The feature to build around here is a tyrosine on a helix of the target, sitting next to an exposed strand edge that a binder loop can pair with. The target is a glutaredoxin from Actinomycetes, a small protein of the thiol-disulfide redox family, and the binder is a nanobody. Everything below about structure and binding is computed from models, and none of it has been tested at the bench.

Target (glutaredoxin): MSGSQPSERSLGTVRPREHHDPRRRVTLVTAPACHLCEDAYTLLTERAEQGLLQLTVVEMQSPQGESLIARHRPPLFPMVLLDDRLLSCGRLSRGKLDRVLESPV
Starting binder (nanobody): QVQLVESGGGLVQPGGSLRLSCAASGSVNSIDDAGWYRQAPGEQRESVASMKSDGTTNYADSVKGRFTISRDNAKNTVALQMNSLKPEDTAVYYCHALLRIGPVRKFYWGQGTQVTVSS

Computed backbone of the complex, before any changes:
């Protein structure tokens, strides 16, 4: 009951943004002791806090991680998927991420 | 059916106190990083307080000294003690936490709890 009420905001005809089920799903696959993974985690968390994406973090040695690695064969970590499609391997570009998040679904 | 459930919001006079609680329900192994965020009508959502899994905390300047974030790992809960409340603290407060569920960790938002500080 409580979390379903519409949010007020200053915009035209667009429906209220849903805070708990973003339209864009991002999966971050991380390796141990990986500074680029930490950088990606920080950036993606900031965007999730803004309601722009839903973030799932998967360790490379987990069953889900192993399946994703077998499927996408990333040459570098972290691996970042957007809506189950490969977005990035290695350094996650802030500009590229923001451009994709601003695109129509 | 994992979710975060906030409680403890309500109406309070300026200078009063409230304690918010955020409980992870379902088959959740642990809460890693967690935080409290708030959003007033027409405003952007802002960070209020955060706590990393190692216990490191951070607070917005506007709440330092008045708000305290804490956790109870045995109960998989995160709390926000809010003292010396001001009308400017009026907002919907949300919990945002990284929950470990078996081999994966996923961020969840709570549904929000209204805090109203009336003059």
């Amino acid at each position: 009951m409580s979390g379903s009420q519409p949010s007020e905001r200053s915009l035209g005809t667009v429906r209220p943004r849903e805070h708990h089920d973003p339209r864009r799903r991002v999966t971050l696959v991380t390796a141990p002791a990986c500074h680029l993974c930490e950088d990606a985690y920080t950036l993606l968390t900031e965007r999730a806090e803004q309601g722009l994406l839903q973030l799932t973090v998967v360790e490379m040695q987990s069953p889900q991680g192993e399946s994703l690695i077998a499927r996408h064969r990333p040459p570098l970590f972290p691996m970042v998927l957007l809506d189950d499609r490969l977005l990035s391997c290695g350094r996650l570009s802030r500009g590229k991420l923001d451009r994709v998040l601003e695109s129509p679904v | 059916q994992v979710q975060l459930v906030e409680s403890g919001g309500g109406l309070v006079q300026p200078g009063g106190s409230l304690r918010l609680s955020c409980a992870a329900s379902g088959s959740v192994n642990s809460i890693d990083d967690a935080g409290w965020y708030r959003q007033a009508p027409g405003e952007q959502r802002e960070s209020v307080a955060s706590m990393k899994s190692d216990g490191t905390t951070n607070y917005a300047d506007s709440v330092k000294g008045r708000f305290t974030i804490s956790r109870d790992n045995a109960k998989n809960t995160v709390a926000l003690q809010m003292n010396s409340l001001k009308p400017e603290d009026t907002a919907v407060y949300y919990c945002h936490a990284l929950l470990r569920i078996g081999p994966v960790r996923k961020f969840y938002w709570g549904q929000g709890t209204q805090v109203t500080v009336s003059s």

Numbering is sequential along each chain, not a standard antibody scheme.

The tyrosine is the target's Y41. In the starting model, binder D33 (CDR1) hydrogen-bonds to it and binder F107 (CDR3) rests against it and L55. CDR3 also runs along the target strand holding L55, T56, V57 and V58: the backbones of R105 and F107 hydrogen-bond to the backbones of V57 and L55. Nearby, binder R100 forms a salt bridge with target E59, H96 sits on A48, V104 on Q64 and K106 on Q54. Two framework residues help at the helix end: Y37 hydrogen-bonds to E49, and the W109 side chain bonds to the backbone of A48.

The first candidate is K to L at position 106, in CDR3. The lysine lies against target Q54. Consequence of the substitution: weakened binding, by prediction. The model finds no pose it can trust, so there are no new contacts to read. Likely reason: leucine gives up the lysine's charge beside a polar glutamine. The reference stays the starting design.

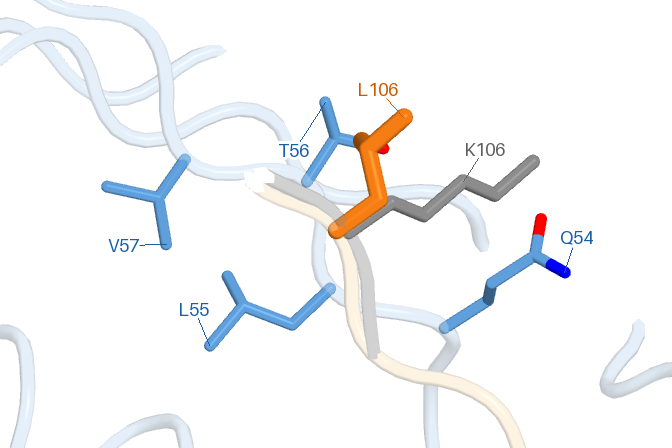
K to L at position 106, laid onto the earlier design's pose, near target Q54, L55, T56 and V57; old side chain gray, new one orange, target residues blue. In every panel, a dashed line is a polar contact in that particular model; the discussion ignores those that don't recur across predictions.

Next, F to L at position 107. This phenylalanine covers target Y41 and L55 while its backbone bonds to L55. In the F107L variant, the predicted interaction with the target is weakened. Again the model settles on no reliable pose. Leucine is smaller and has no aromatic ring, which plausibly leaves the tyrosine and its neighbors less well covered. The reference is unchanged.

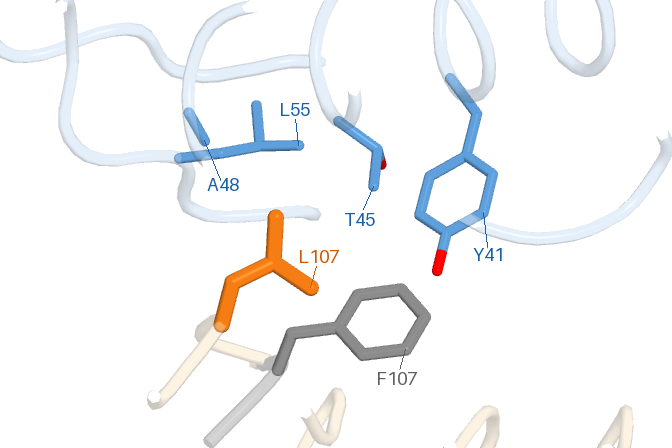
F to L at position 107, with target Y41, T45, A48 and L55.

Now P to S at position 103, further back in CDR3. The proline only grazes target S62, P63 and Q64. The predicted verdict on this substitution is improved binding, by a large margin. The serine hydrogen-bonds to Q64, and the whole pose shifts. Losing proline's rigid ring may matter as much as gaining that bond, so I wouldn't credit the bond alone. S103 joins the reference.

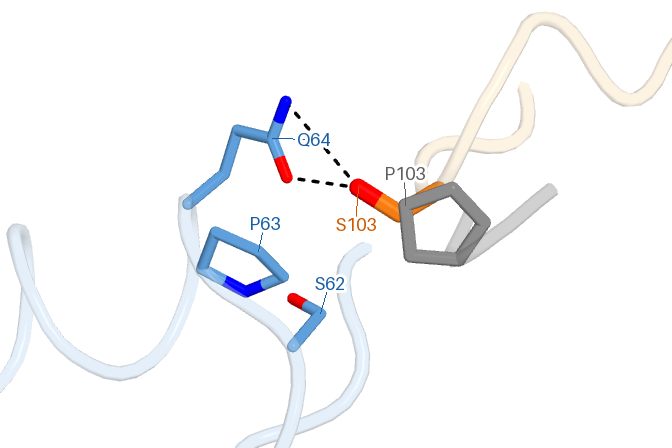
P to S at position 103, with target S62, P63 and Q64.

On that background, R to T at position 100. The arginine holds the salt bridge with target E59. The R100T variant's predicted affinity probably sinks far below the reference. T100 makes no lasting contact with the target, and although the pose moves and binder W109 now leans on H19, that doesn't appear to compensate. The simplest inference is the lost charge pairing: threonine is short and neutral. R100 stays.

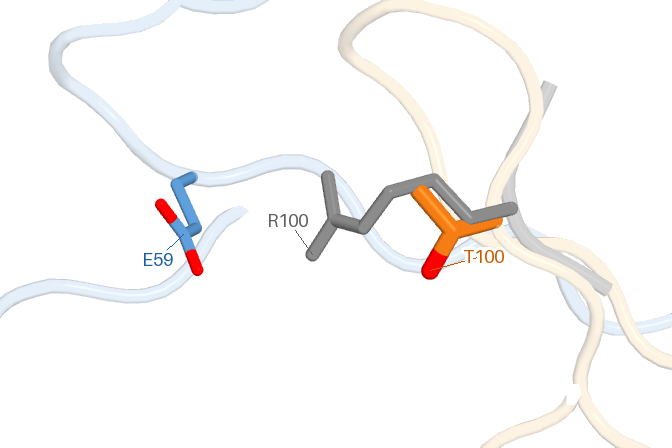
R to T at position 100, with target E59.

The next candidate carries three substitutions: L to R at position 98, S to D at position 103 and K to E at position 106. In the reference, L98 sits against target Y41, S103 bonds to Q64, and K106 lightly touches Q54, L55 and T56. As a result of the trio, predicted affinity toward the target is lost, and heavily. No dependable pose emerges. A charged arginine in place of a greasy leucine beside Y41 is a plausible culprit, but three changes arrive together and nothing here separates them. None is carried forward.

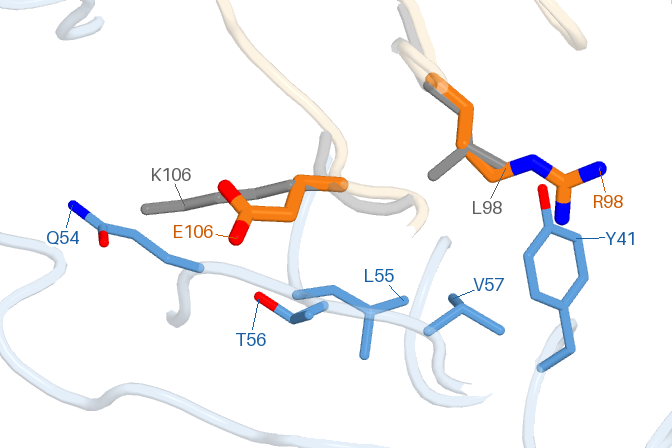
L to R at position 98 and K to E at position 106, laid onto the earlier design's pose, with target Y41, Q54, L55, T56 and V57.

Another trio: A to S at position 34, L to F at position 98 and K to E at position 106. A34, in CDR1, has no lasting target contact; L98 and K106 are placed as just described. Assuming the binder acquires all three, the complex with the target is predicted to be more stable, a clear gain though not a huge one. F98 now reaches Y41, T45, L55 and V57, and E106 lies on T56, while S34 still touches nothing steadily. The pose shifts: binder R45 bonds to the backbone of E49, V104 reaches T56, and F107 trades Y41 and L55 for A48, as H96 leaves A48. The larger aromatic at 98 probably helps by covering more surface, but the credit belongs to the set. All three enter the reference.

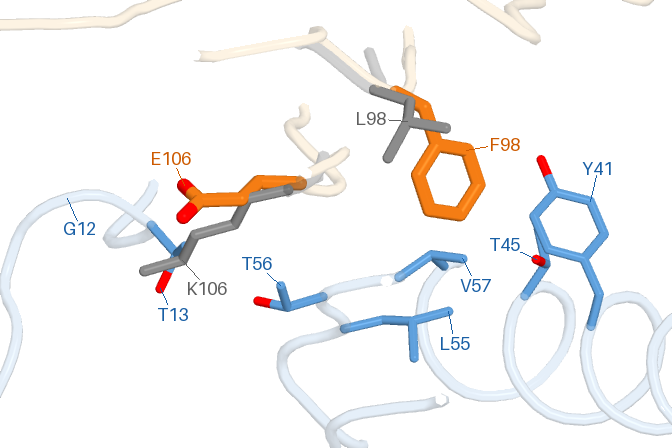
L to F at position 98 and K to E at position 106, with target G12, T13, Y41, T45, L55, T56 and V57.

The following candidate puts F back to L at position 98, keeping everything else. F98 is the residue spanning Y41, T45, L55 and V57. Consequence of the substitution: predicted binding is strongly weakened. L98 keeps Y41 and V57 but loses T45 and L55. Binder R105 picks up a salt bridge with E59 and F107 returns to L55, apparently without making up the difference. Leucine's smaller size is the likely reason. F98 stays.

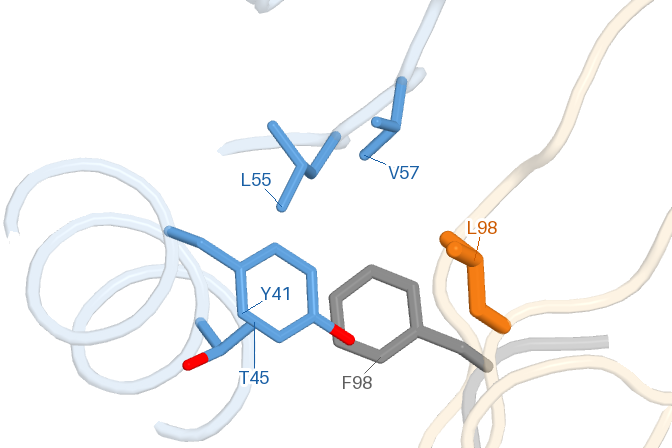
F to L at position 98, with target Y41, T45, L55 and V57.

Then R to G at position 105. This arginine's backbone bonds to the backbone of V57, and the residue also packs against that valine. In the R105G variant, the predicted interaction with the target is greatly weakened, with no pose worth reading. Glycine has no side chain to lay over V57, which is probably part of the cost. R105 stays.

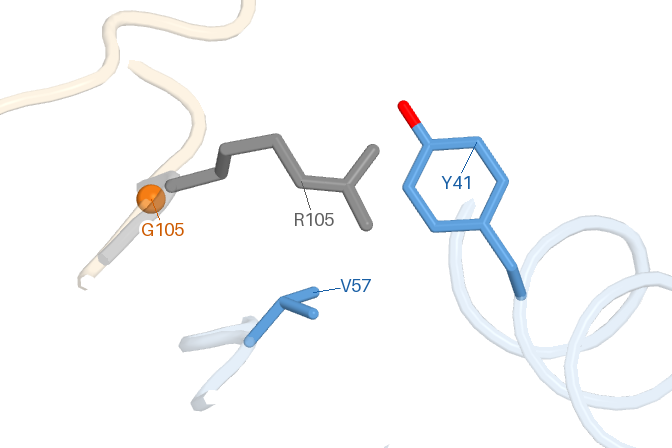
R to G at position 105, with target Y41 and V57.

Back to CDR1 for D to G at position 32. The aspartate has no lasting contact with the target. The verdict on this substitution is improved binding, a clear step up by prediction. G32 doesn't touch the target either, and the pose shifts. The contacts don't explain the gain; removing a negative charge or loosening the loop could each be involved. G32 joins the reference.

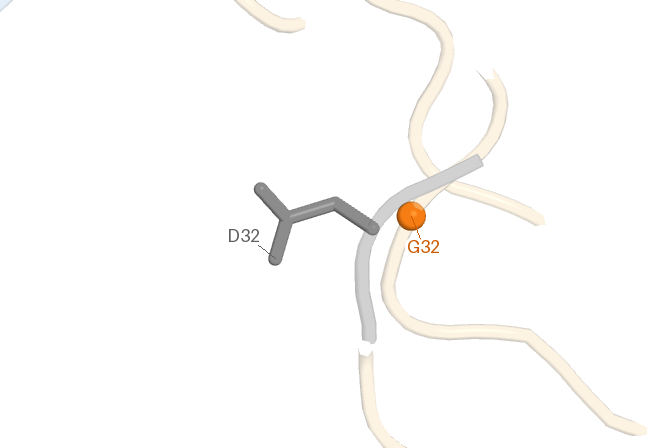
D to G at position 32, with no target residue close enough to be drawn.

Another three-part candidate: F to I at position 98, F to I at position 107 and Y to H at position 108. F98 covers Y41, T45, L55 and V57; F107 sits on A48 and E49 with its backbone bonded to L55; Y108 has no steady contact. This variant's predicted affinity probably sinks far below the reference, and the model offers no trustworthy pose. Losing two aromatic rings at once is a reasonable suspect, though the three changes can't be untangled here. The reference is unchanged.

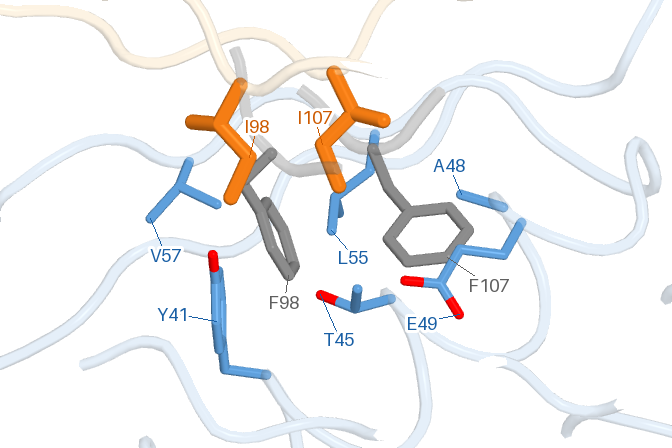
F to I at position 98 and F to I at position 107, with target Y41, T45, A48, E49, L55 and V57.

Position 108 alone comes next, Y to L. The tyrosine isn't in steady contact with the target. As a result of the substitution, predicted affinity toward the target is neither gained nor lost, near enough. L108 makes no lasting contact either; the pose shifts and E106 gains a hydrogen bond to T56, with no visible benefit. A side chain that isn't engaged probably has little to lose. The reference keeps Y108.

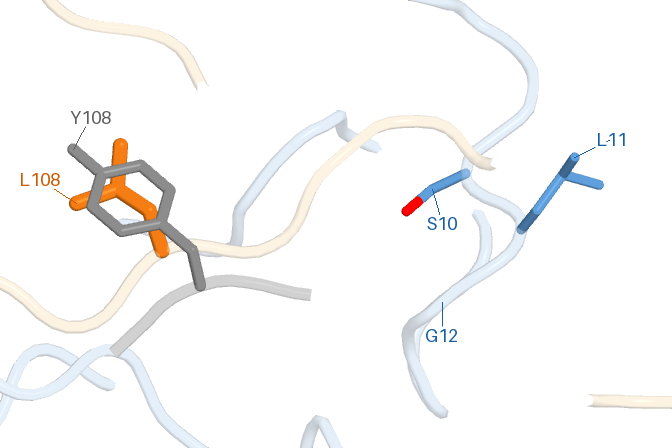
Y to L at position 108, with target S10, L11 and G12.

Now F to V at position 107 by itself. The phenylalanine lies on A48 and E49, and its backbone bonds to L55. Assuming the binder acquires this substitution, the complex with the target is predicted to be far less stable, and no reliable pose comes out. Valine is much smaller and not aromatic, so lost coverage is the likely reason. F107 stays.

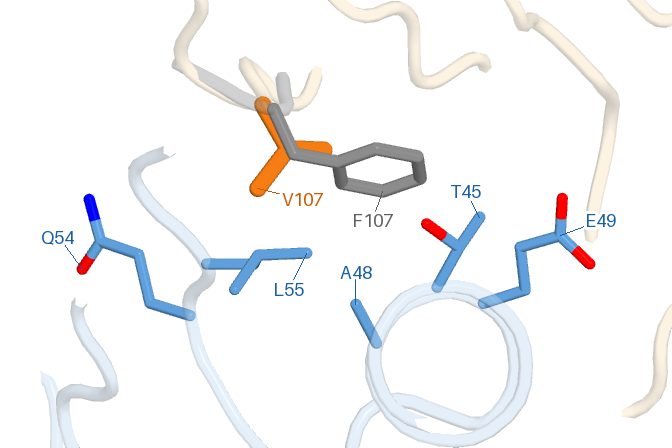
F to V at position 107, with target T45, A48, E49, Q54 and L55.

F to L at position 98 gets a second look, this time with G32 in the background. The phenylalanine still covers Y41, T45, L55 and V57. Consequence of the substitution: predicted binding drops sharply again. L98 holds only Y41. H96 regains A48 and F107 moves onto Y41 and T45, but the S103 bond to Q64, V104's contact with T56 and F107's with A48 all disappear. As before, leucine seems too small for this spot. F98 stays.

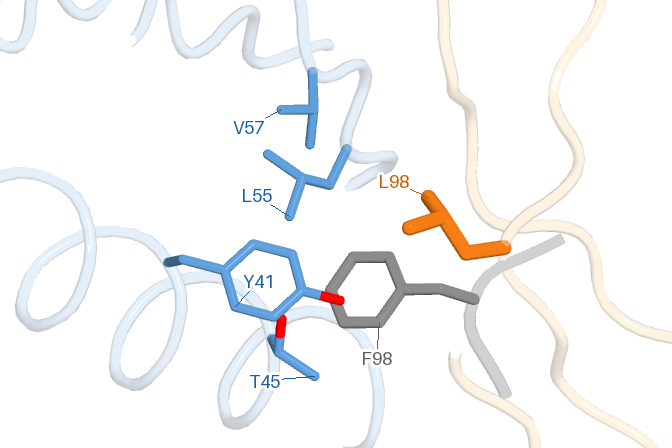
F to L at position 98 in the G32 background, with target Y41, T45, L55 and V57.

Y to I at position 108 revisits a side chain without steady target contact. In the Y108I variant, the predicted interaction with the target is preserved, roughly level with the reference. I108 doesn't engage the target, the pose shifts, and E106 again bonds to T56. The likely reading is that this side chain contributes little directly. Y108 remains.

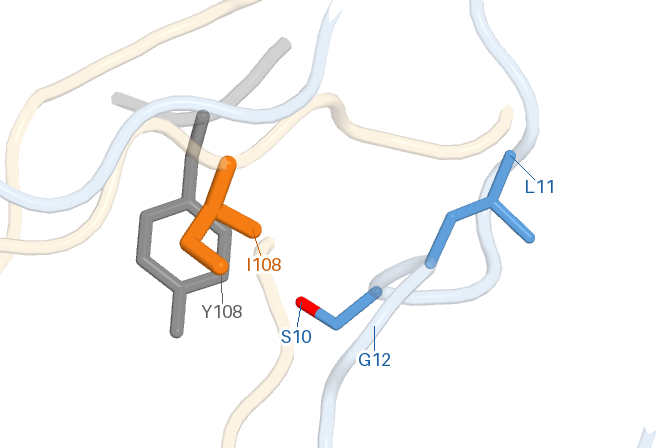
Y to I at position 108, with target S10, L11 and G12.

R to E at position 105 tests the arginine with a side chain of opposite charge. R105 packs on V57 and shares a backbone bond with it. The verdict on this substitution is reduced binding, by a wide predicted margin. E105 keeps the backbone bond but loses the packing, so the arginine side chain itself probably matters. R105 stays.

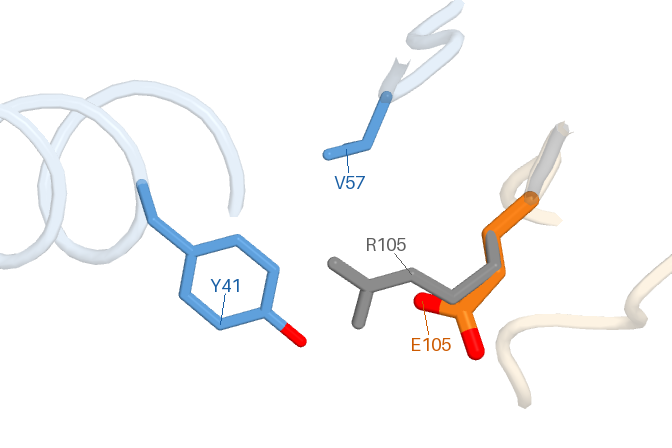
R to E at position 105, with target Y41 and V57.

Finally, S to A at position 103. The serine hydrogen-bonds to Q64. The S103A variant's predicted affinity probably stays level with the reference. The bond is gone, the pose shifts, and A103 only brushes S62, P63 and Q64. That suggests the hydrogen bond is worth little on its own. The reference keeps S103.

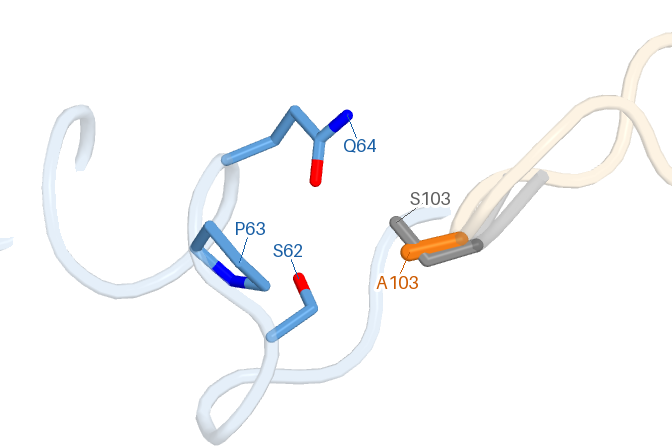
S to A at position 103, with target S62, P63 and Q64.

So the overall best is the reference carrying G32, S34, F98, S103 and E106, predicted to bind far better than the starting design.

Final binder: QVQLVESGGGLVQPGGSLRLSCAASGSVNSIGDSGWYRQAPGEQRESVASMKSDGTTNYADSVKGRFTISRDNAKNTVALQMNSLKPEDTAVYYCHAFLRIGSVREFYWGQGTQVTVSS

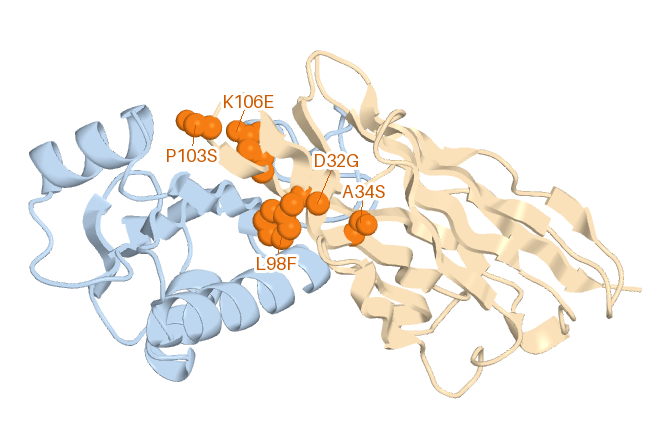
The whole final complex, target pale blue and binder pale orange, with side chains that differ from the start as orange spheres.

What do the predictions favor against this target? Above all, a large aromatic at 98, over Y41, T45, L55 and V57: leucine fails there twice in the improved background. Keep phenylalanine at 107 too, since leucine and valine both lose, and isoleucine loses as part of a set. At 105, keep arginine: its backbone pairs with V57 and its side chain covers that residue, and neither glycine nor glutamate substitutes for it.

At 103, serine beats proline and alanine matches serine, so a small residue suits it and the bond to Q64 looks optional. Aspartate there appears only in a failed trio. At 106, avoid leucine; glutamate sits in the best design, but it is never tested alone. R100 matters early on, through E59, but that salt bridge isn't among the final model's listed contacts, so its present value is uncertain.

Glycine at 32 helps for reasons the contacts don't show, serine at 34 is unproven by itself, and 108 tolerates leucine or isoleucine. D33, Y37 and W109 are never varied, but their polar contacts with Y41, E49 and the A48 backbone persist from start to finish, so I'd leave them alone.